# Mutating a minibinder against a Dabb family protein

A phenylalanine juts from a strand of the target, a Dabb family protein from Bacillaceae, offering its aromatic ring to a 91-residue minibinder. All structures and binding effects described here are computed, and only experiments could confirm them.

Target sequence: MVEHLTFINFGNEEIEDKKVDLIDKIKAFNNHIPGVIDAQAGENFKEGFDFGISIRFKDKKSFEEYIPHPKHQEVASLLREMEMSDFTVVDFEF

Starting binder: QRYVSEEEKRRALSRFARLASRVLREAEDGDPPERDLLEVMRAALELARAYAGDRDLARAARDLAISIRIEGAGFAELREQLLDILRKARQ

In silico complex, binder last:
Amino acid sequence: MVEHLTFINFGNEEIEDKKVDLIDKIKAFNNHIPGVIDAQAGENFKEGFDFGISIRFKDKKSFEEYIPHPKHQEVASLLREMEMSDFTVVDFEF
Amino acid sequence: QRYVSEEEKRRALSRFARLASRVLREAEDGDPPERDLLEVMRAALELARAYAGDRDLARAARDLAISIRIEGAGFAELREQLLDILRKARQ
């Protein structure tokens, strides 16, 4: 299995409606993207980064096919409009 | 938002330009190492924060970071984005 973690800081508070849309689109990934086992996203309720995304894939092949997938690219386009001030990614097998 | 001094802007741009130039040179002989692209990504995010008042430059820098790490763009596209950011920063 592969875990794909993304942590984000947003620079603009006027994006609350976009955060809701982002969460909904990510949570729908296992309905639309082959090999996604689970996908979760939400605001951090502690100190640190503002927002977290966690996507679990069946294998590395499924992760590689996710990158160009239209539903993933739709999320990337939404993120371009949300003015991310910082982000980091961790990918690991287990 | 925080106020950013001209010194902070200059340091962020100098760091970005140095790291961008390195990956452009590396690309002459094959694909740049992933670790060097990730340093460019982090420098681009710092540049965007330091130049928040320059909307076009900040947007271009954020778009580069997304292209590198989220979209997994090929270096031909990244090269054009790097050169565009450097051109914008010469204003």

The phenylalanine is target F87, and the site extends to a target helix bearing A76 and R80. Binder helices 2 and 3 lie against this surface. Each round makes two mutations in the baseline, meaning the best binder so far, and they are discarded unless predicted affinity rises.

## Round 1: R69L and E71S

Q: What follows from removing two charges on helix 3 with R69L and E71S?

A: Predicted affinity decreases sharply. Binder R69 lies against target F87 and V89 and pairs with D91, while binder E71 touches target A76 and pairs with R80. Neither replacement can form a salt bridge, which may be why the variant cannot be placed reliably.

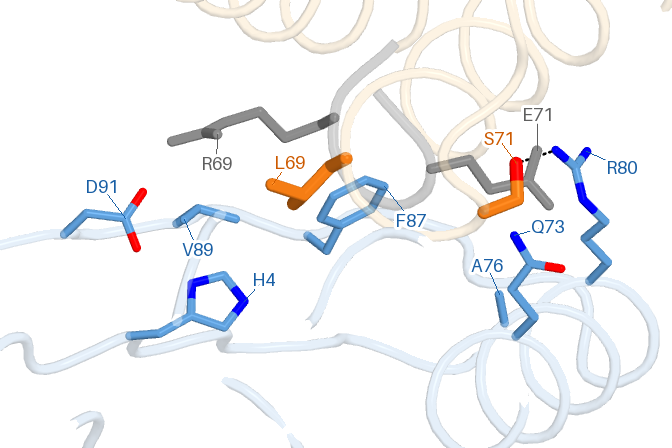
R69L and E71S near target R80, F87 and D91, with old side chains gray, new ones orange and target residues blue. The close-ups each come from a single predicted structure, whose polar contacts are dashed; the discussion ignores those that don't recur across predictions.

## Round 2: R2P and R69A

Q: How do R2P, in a loop, and R69A affect binding?

A: They are predicted to weaken it. Binder position 2 has no lasting target contact either way. Alanine at 69 still touches target F87 but cannot reach V89 or D91, the likelier cost, despite a new salt bridge from binder R49 to target D86.

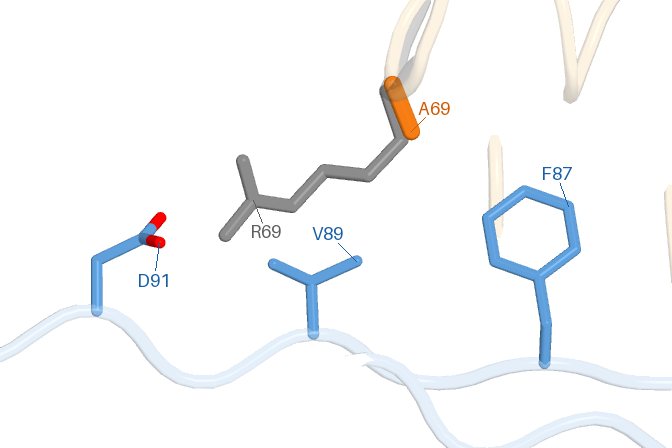
R69A beside target F87, V89 and D91.

## Round 3: A65L and I66V

Q: What happens when A65L enlarges one helix 3 residue and I66V trims the next?

A: The predicted effect is strongly negative. In the baseline, A65 rests on target F87, and I66 on target R80 and M84. The variant's placement is uncertain, so crowding by leucine and a gap left by valine are only possibilities.

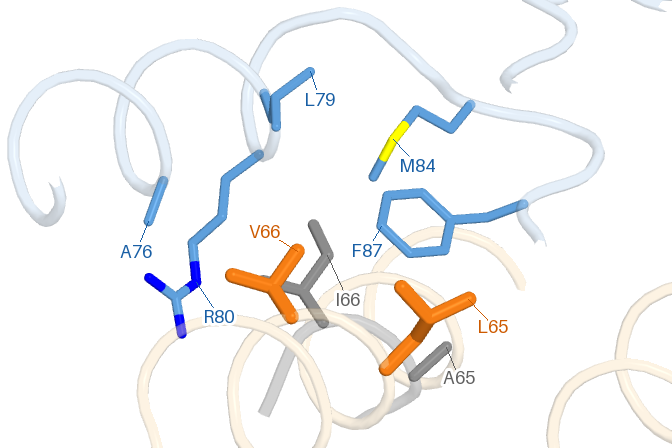
A65L and I66V with target R80, M84 and F87.

## Round 4: R59F and D63T

Q: How does helix 3 fare with R59F and D63T?

A: Predicted affinity is lower. Binder F59 leans on target R80, which the arginine only grazed. Binder T63 also touches R80 but lacks the aspartate's salt bridge and backbone hydrogen bond, and binder S67 loses its hydrogen bond there too. Packing seems a poor substitute for polar partners around this charge.

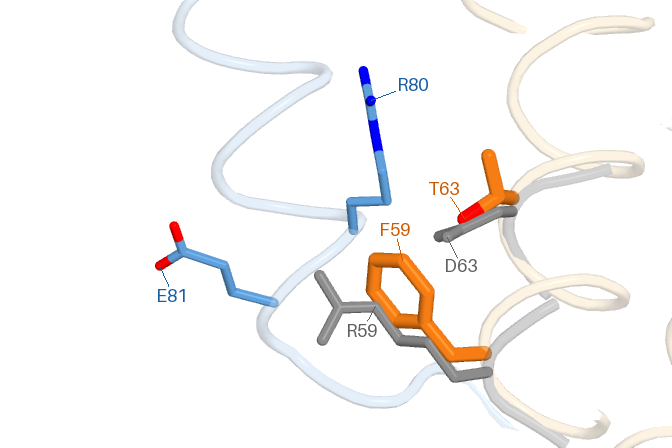
R59F and D63T near target R80 and E81.

## Round 5: D63M and I70L

Q: What comes of pairing D63M with I70L?

A: The pair is predicted to weaken binding greatly, and no dependable pose emerges. Methionine removes a charge partner of target R80, while leucine reshapes a side chain that meets target A76 and F87. Either could be responsible.

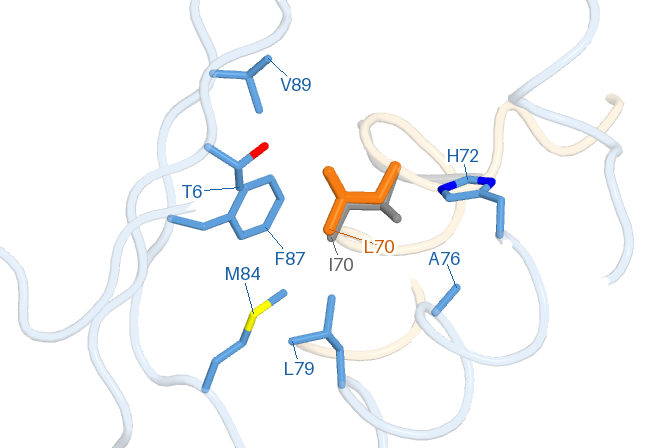
I70L among target A76, L79 and F87.

## Round 6: R59K and E71D

Q: R59K and E71D both preserve charge on helix 3. What is their effect?

A: Predicted affinity increases, and both join the baseline. Binder position 59 only brushes target R80 before and after. Binder D71 gives up contact with target A76 but keeps the R80 salt bridge, and binder R62 gains contact with target M84. A shorter acid may hold the bridge with less flexibility, though neither mutation is tested alone.

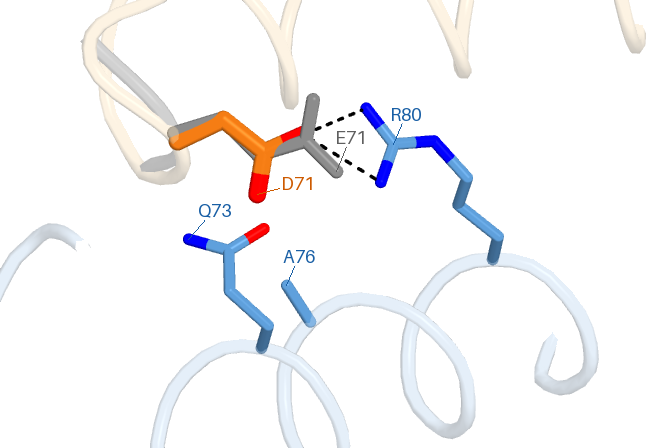
E71D beside target Q73, A76 and R80.

## Round 7: M41Q and G72Q

Q: What do two glutamines, M41Q and G72Q, do?

A: They are predicted to strengthen binding and are carried forward. Binder Q41, on helix 2, sits against target F87 as methionine did. In the loop after helix 3, binder Q72 packs against target I67, which glycine hardly reached. That added surface may contribute.

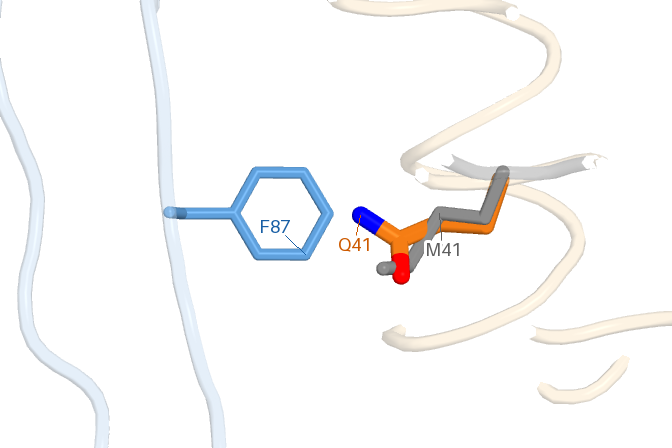
M41Q next to target F87.

## Round 8: L45R and A65M

Q: How does the baseline respond to L45R and A65M?

A: Predicted affinity is far lower. On helix 2, binder R45 gains a salt bridge to target D86 but abandons leucine's contact with F87. Binder M65 still touches the ring, while binder R49 loses its hold on target S85. The longer side chains may disturb the fit along this strand.

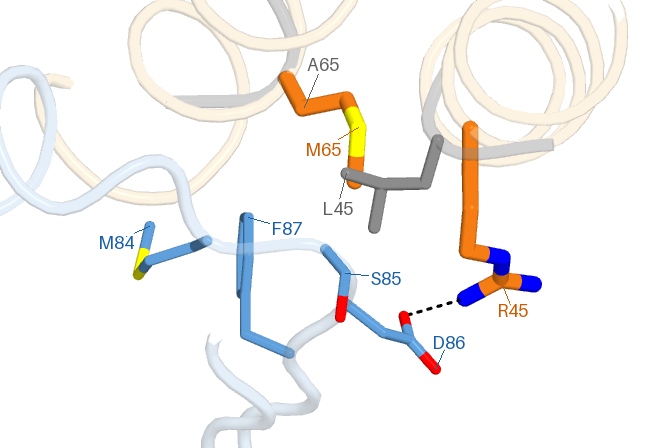
L45R and A65M along target S85, D86 and F87.

## Round 9: Q41L and R69N

Q: Which way do Q41L and R69N move binding?

A: The predicted effect is negative. Both positions stay on target F87, and binder N69 retains target V89 but forms no bridge to D91. Elsewhere, binder D63 loses packing against target R80. These losses may outweigh new bonds from binder R42 to target D86 and the F87 backbone.

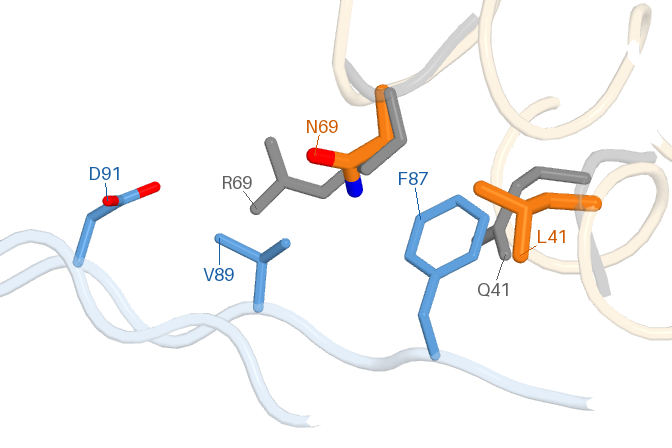
Q41L and R69N with target F87, V89 and D91.

## Round 10: K59R and I66L

Q: What results from the conservative swaps K59R and I66L?

A: Predicted affinity decreases. In the current baseline, K59 hydrogen-bonds to the backbone of target R80, a link arginine drops. Binder L66 adds target F87 to isoleucine's contacts with L79, R80 and M84, but binder R49 and D63 lose packing, suggesting a shifted fit.

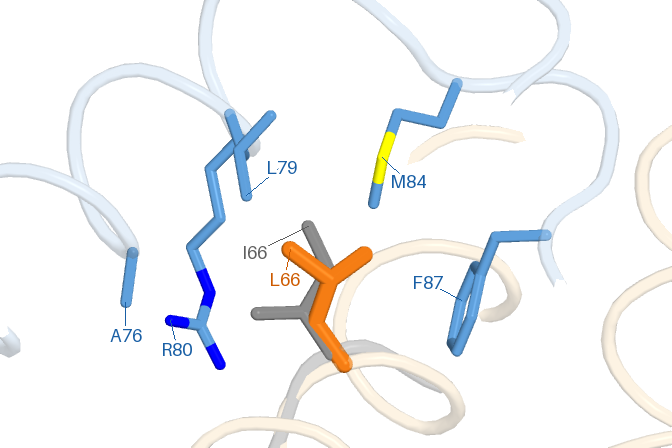
I66L among target L79, R80, M84 and F87.

## Round 11: D63W and R69D

Q: What if D63W adds bulk while R69D reverses a charge?

A: Binding is predicted to weaken severely, with no trustworthy placement. Tryptophan replaces an acid beside target R80, and binder D69 puts a negative charge where arginine paired with target D91. Both plausibly spoil the charge match.

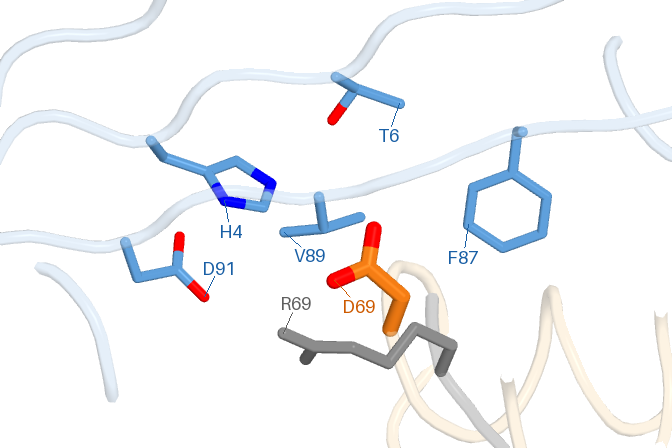
R69D near target F87, V89 and D91.

## Round 12: A65L and S67D

Q: How does A65L behave alongside S67D?

A: Predicted affinity decreases steeply, and the pose is unresolved. Binder S67 normally hydrogen-bonds to target R80, which an aspartate might seem to suit. Both variants containing A65L now lack a clear pose, hinting that leucine is too large against target F87.

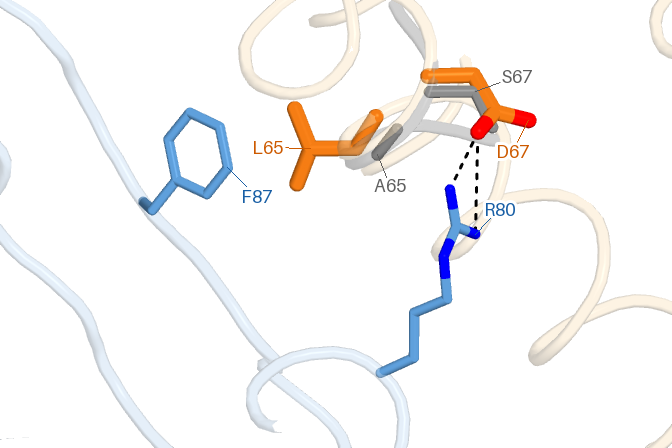
A65L and S67D with target R80 and F87.

## Round 13: Q41F and I66Q

Q: What is the effect of an aromatic Q41F with a polar I66Q?

A: Predicted affinity is lower. Binder F41 stays on target F87. Binder Q66 hydrogen-bonds to the backbone of target A76 and R80 but loses L79, and binder R69 trades its bridge to target D91 for a backbone bond to V89. The new bonds may not repay the cost of burying an amide.

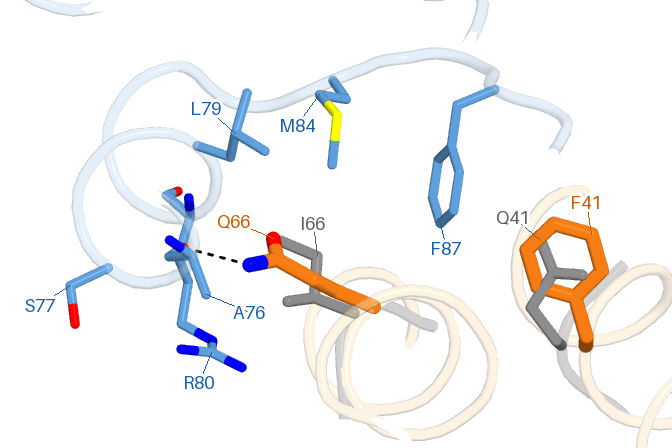
Q41F and I66Q near target A76, L79, R80 and F87.

## Round 14: R42Y and R49I

Q: What happens when R42Y and R49I replace two helix 2 arginines?

A: The predicted effect is negative. Binder Y42 finds a hydrogen bond to target T88 where arginine had no stable partner. Binder I49, however, scarcely reaches target S85, and its side chain cannot bond to that backbone, probably the greater loss.

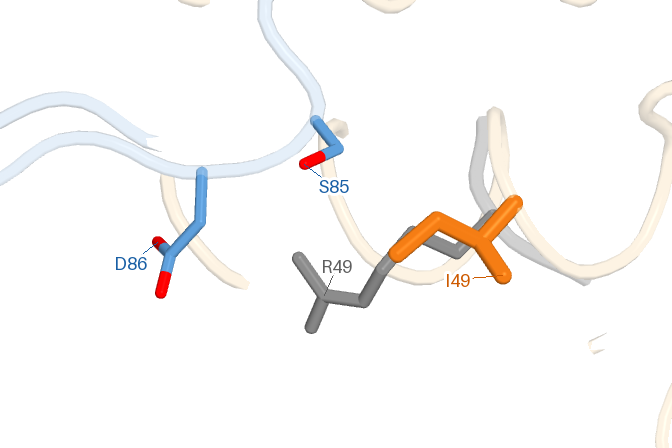
R49I beside target S85 and D86.

## Round 15: Q41V and D71G

Q: How do the smaller residues of Q41V and D71G fare?

A: Predicted affinity is much lower. Binder V41 still meets target F87, but binder G71 loses the salt bridge to target R80, and glycine may also loosen the helix. New contacts from binder I70 to target H72 and L79 apparently do not compensate.

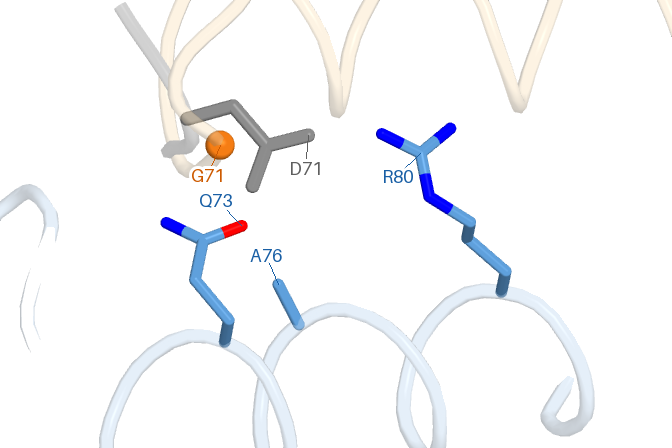
D71G near target Q73, A76 and R80.

## Round 16: R69Y and I70F

Q: What do neighboring aromatics, R69Y and I70F, bring?

A: They are predicted to weaken binding greatly. Binder Y69 keeps target F87 and V89, with a hydrogen bond replacing the D91 salt bridge. Binder F70 reaches beyond target F87 to T6, L79 and H72. These contacts do not explain so large a drop.

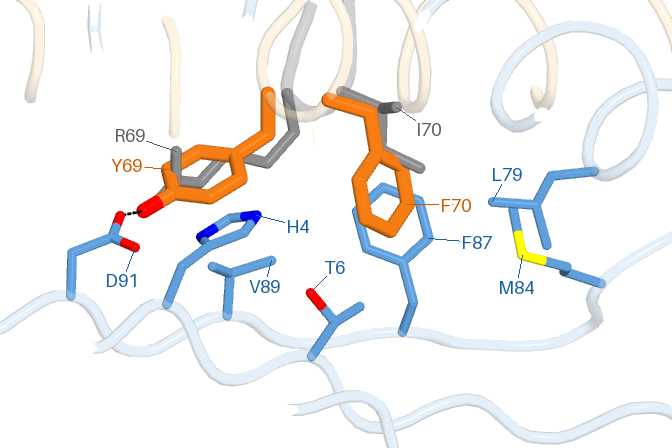
R69Y and I70F among target T6, L79, F87, V89 and D91.

## Round 17: L38V and E80R

Q: What follows from L38V on helix 2 and E80R on helix 4?

A: The predicted effect is positive, and both are kept. Neither binder position touches the target consistently, before or after. Binder Q41 gains a hydrogen bond to the backbone of target F87, while binder R69 loses its bridge to target D91. The benefit is presumably indirect, and its source is unclear.

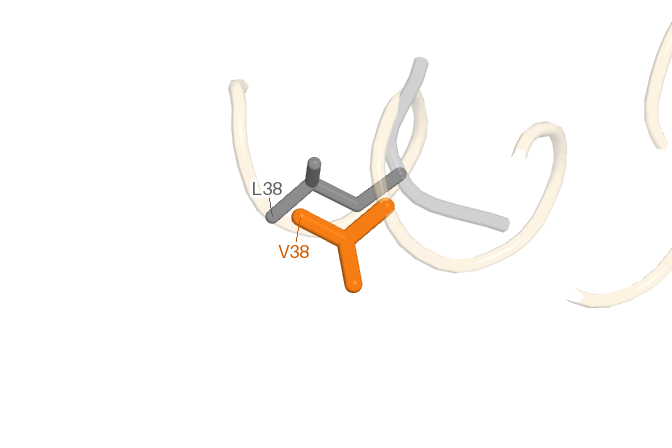
L38V, with no target residue close enough to draw.

## Round 18: R62K and I66D

Q: How do R62K and I66D on helix 3 change binding?

A: Predicted affinity decreases drastically, leaving no credible pose. Lysine preserves the charge of binder R62, which touches target E83. Aspartate seems the harsher change, placing a charge where isoleucine nestles against target L79, R80 and M84.

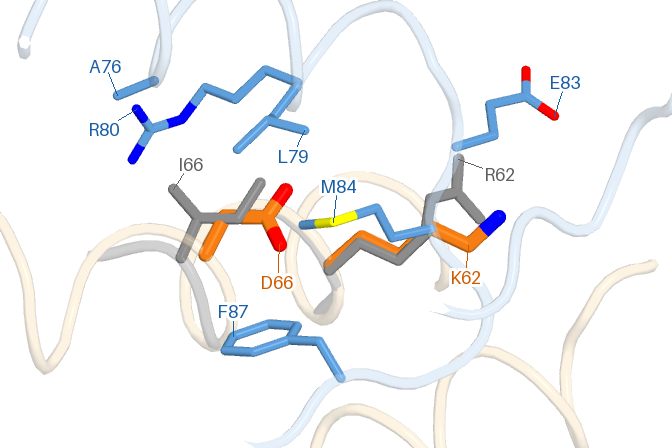
R62K and I66D overlaid on the baseline's pose, near target L79, R80, E83 and M84.

## What the target wants from a binder

The best design comes from round 17 and carries L38V, M41Q, R59K, E71D, G72Q and E80R. Its predicted affinity is far higher than the starting binder's, and its interface is modelled with confidence.

Final binder: QRYVSEEEKRRALSRFARLASRVLREAEDGDPPERDLVEVQRAALELARAYAGDRDLAKAARDLAISIRIDQAGFAELRRQLLDILRKARQ

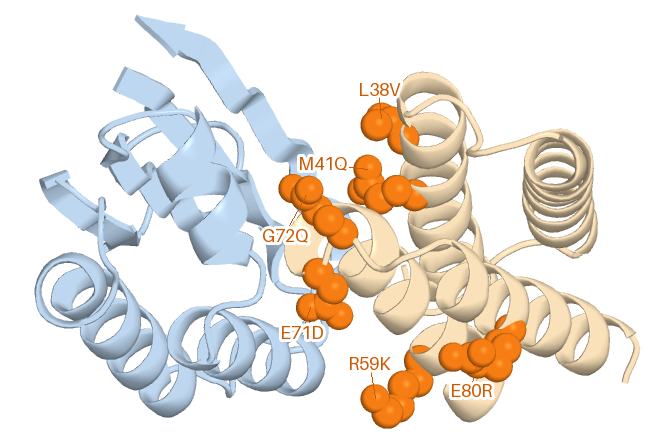
The final complex, with the target pale blue, the binder pale orange and side chains that differ from the start as orange spheres.

Because mutations come in pairs, preferences at single positions are inferences. Around target F87, the predictions favor binder Q41, L45, a small A65, I70 and the long R69, which also reaches target V89. Its bridge to target D91 appears dispensable. Against target L79 and M84, they favor isoleucine at binder position 66.

Around target R80, they favor polar partners: binder D63 and D71 for salt bridges and S67 for a hydrogen bond. At the edges, binder R49 bonds to the backbone of target S85, and binder Q72 covers target I67.

The predictions argue against bulk at binder position 65, a polar or charged residue at 66, removing the acids at 63 and 71, and replacing L45, R49, R69 or I70, even when the replacement adds contacts.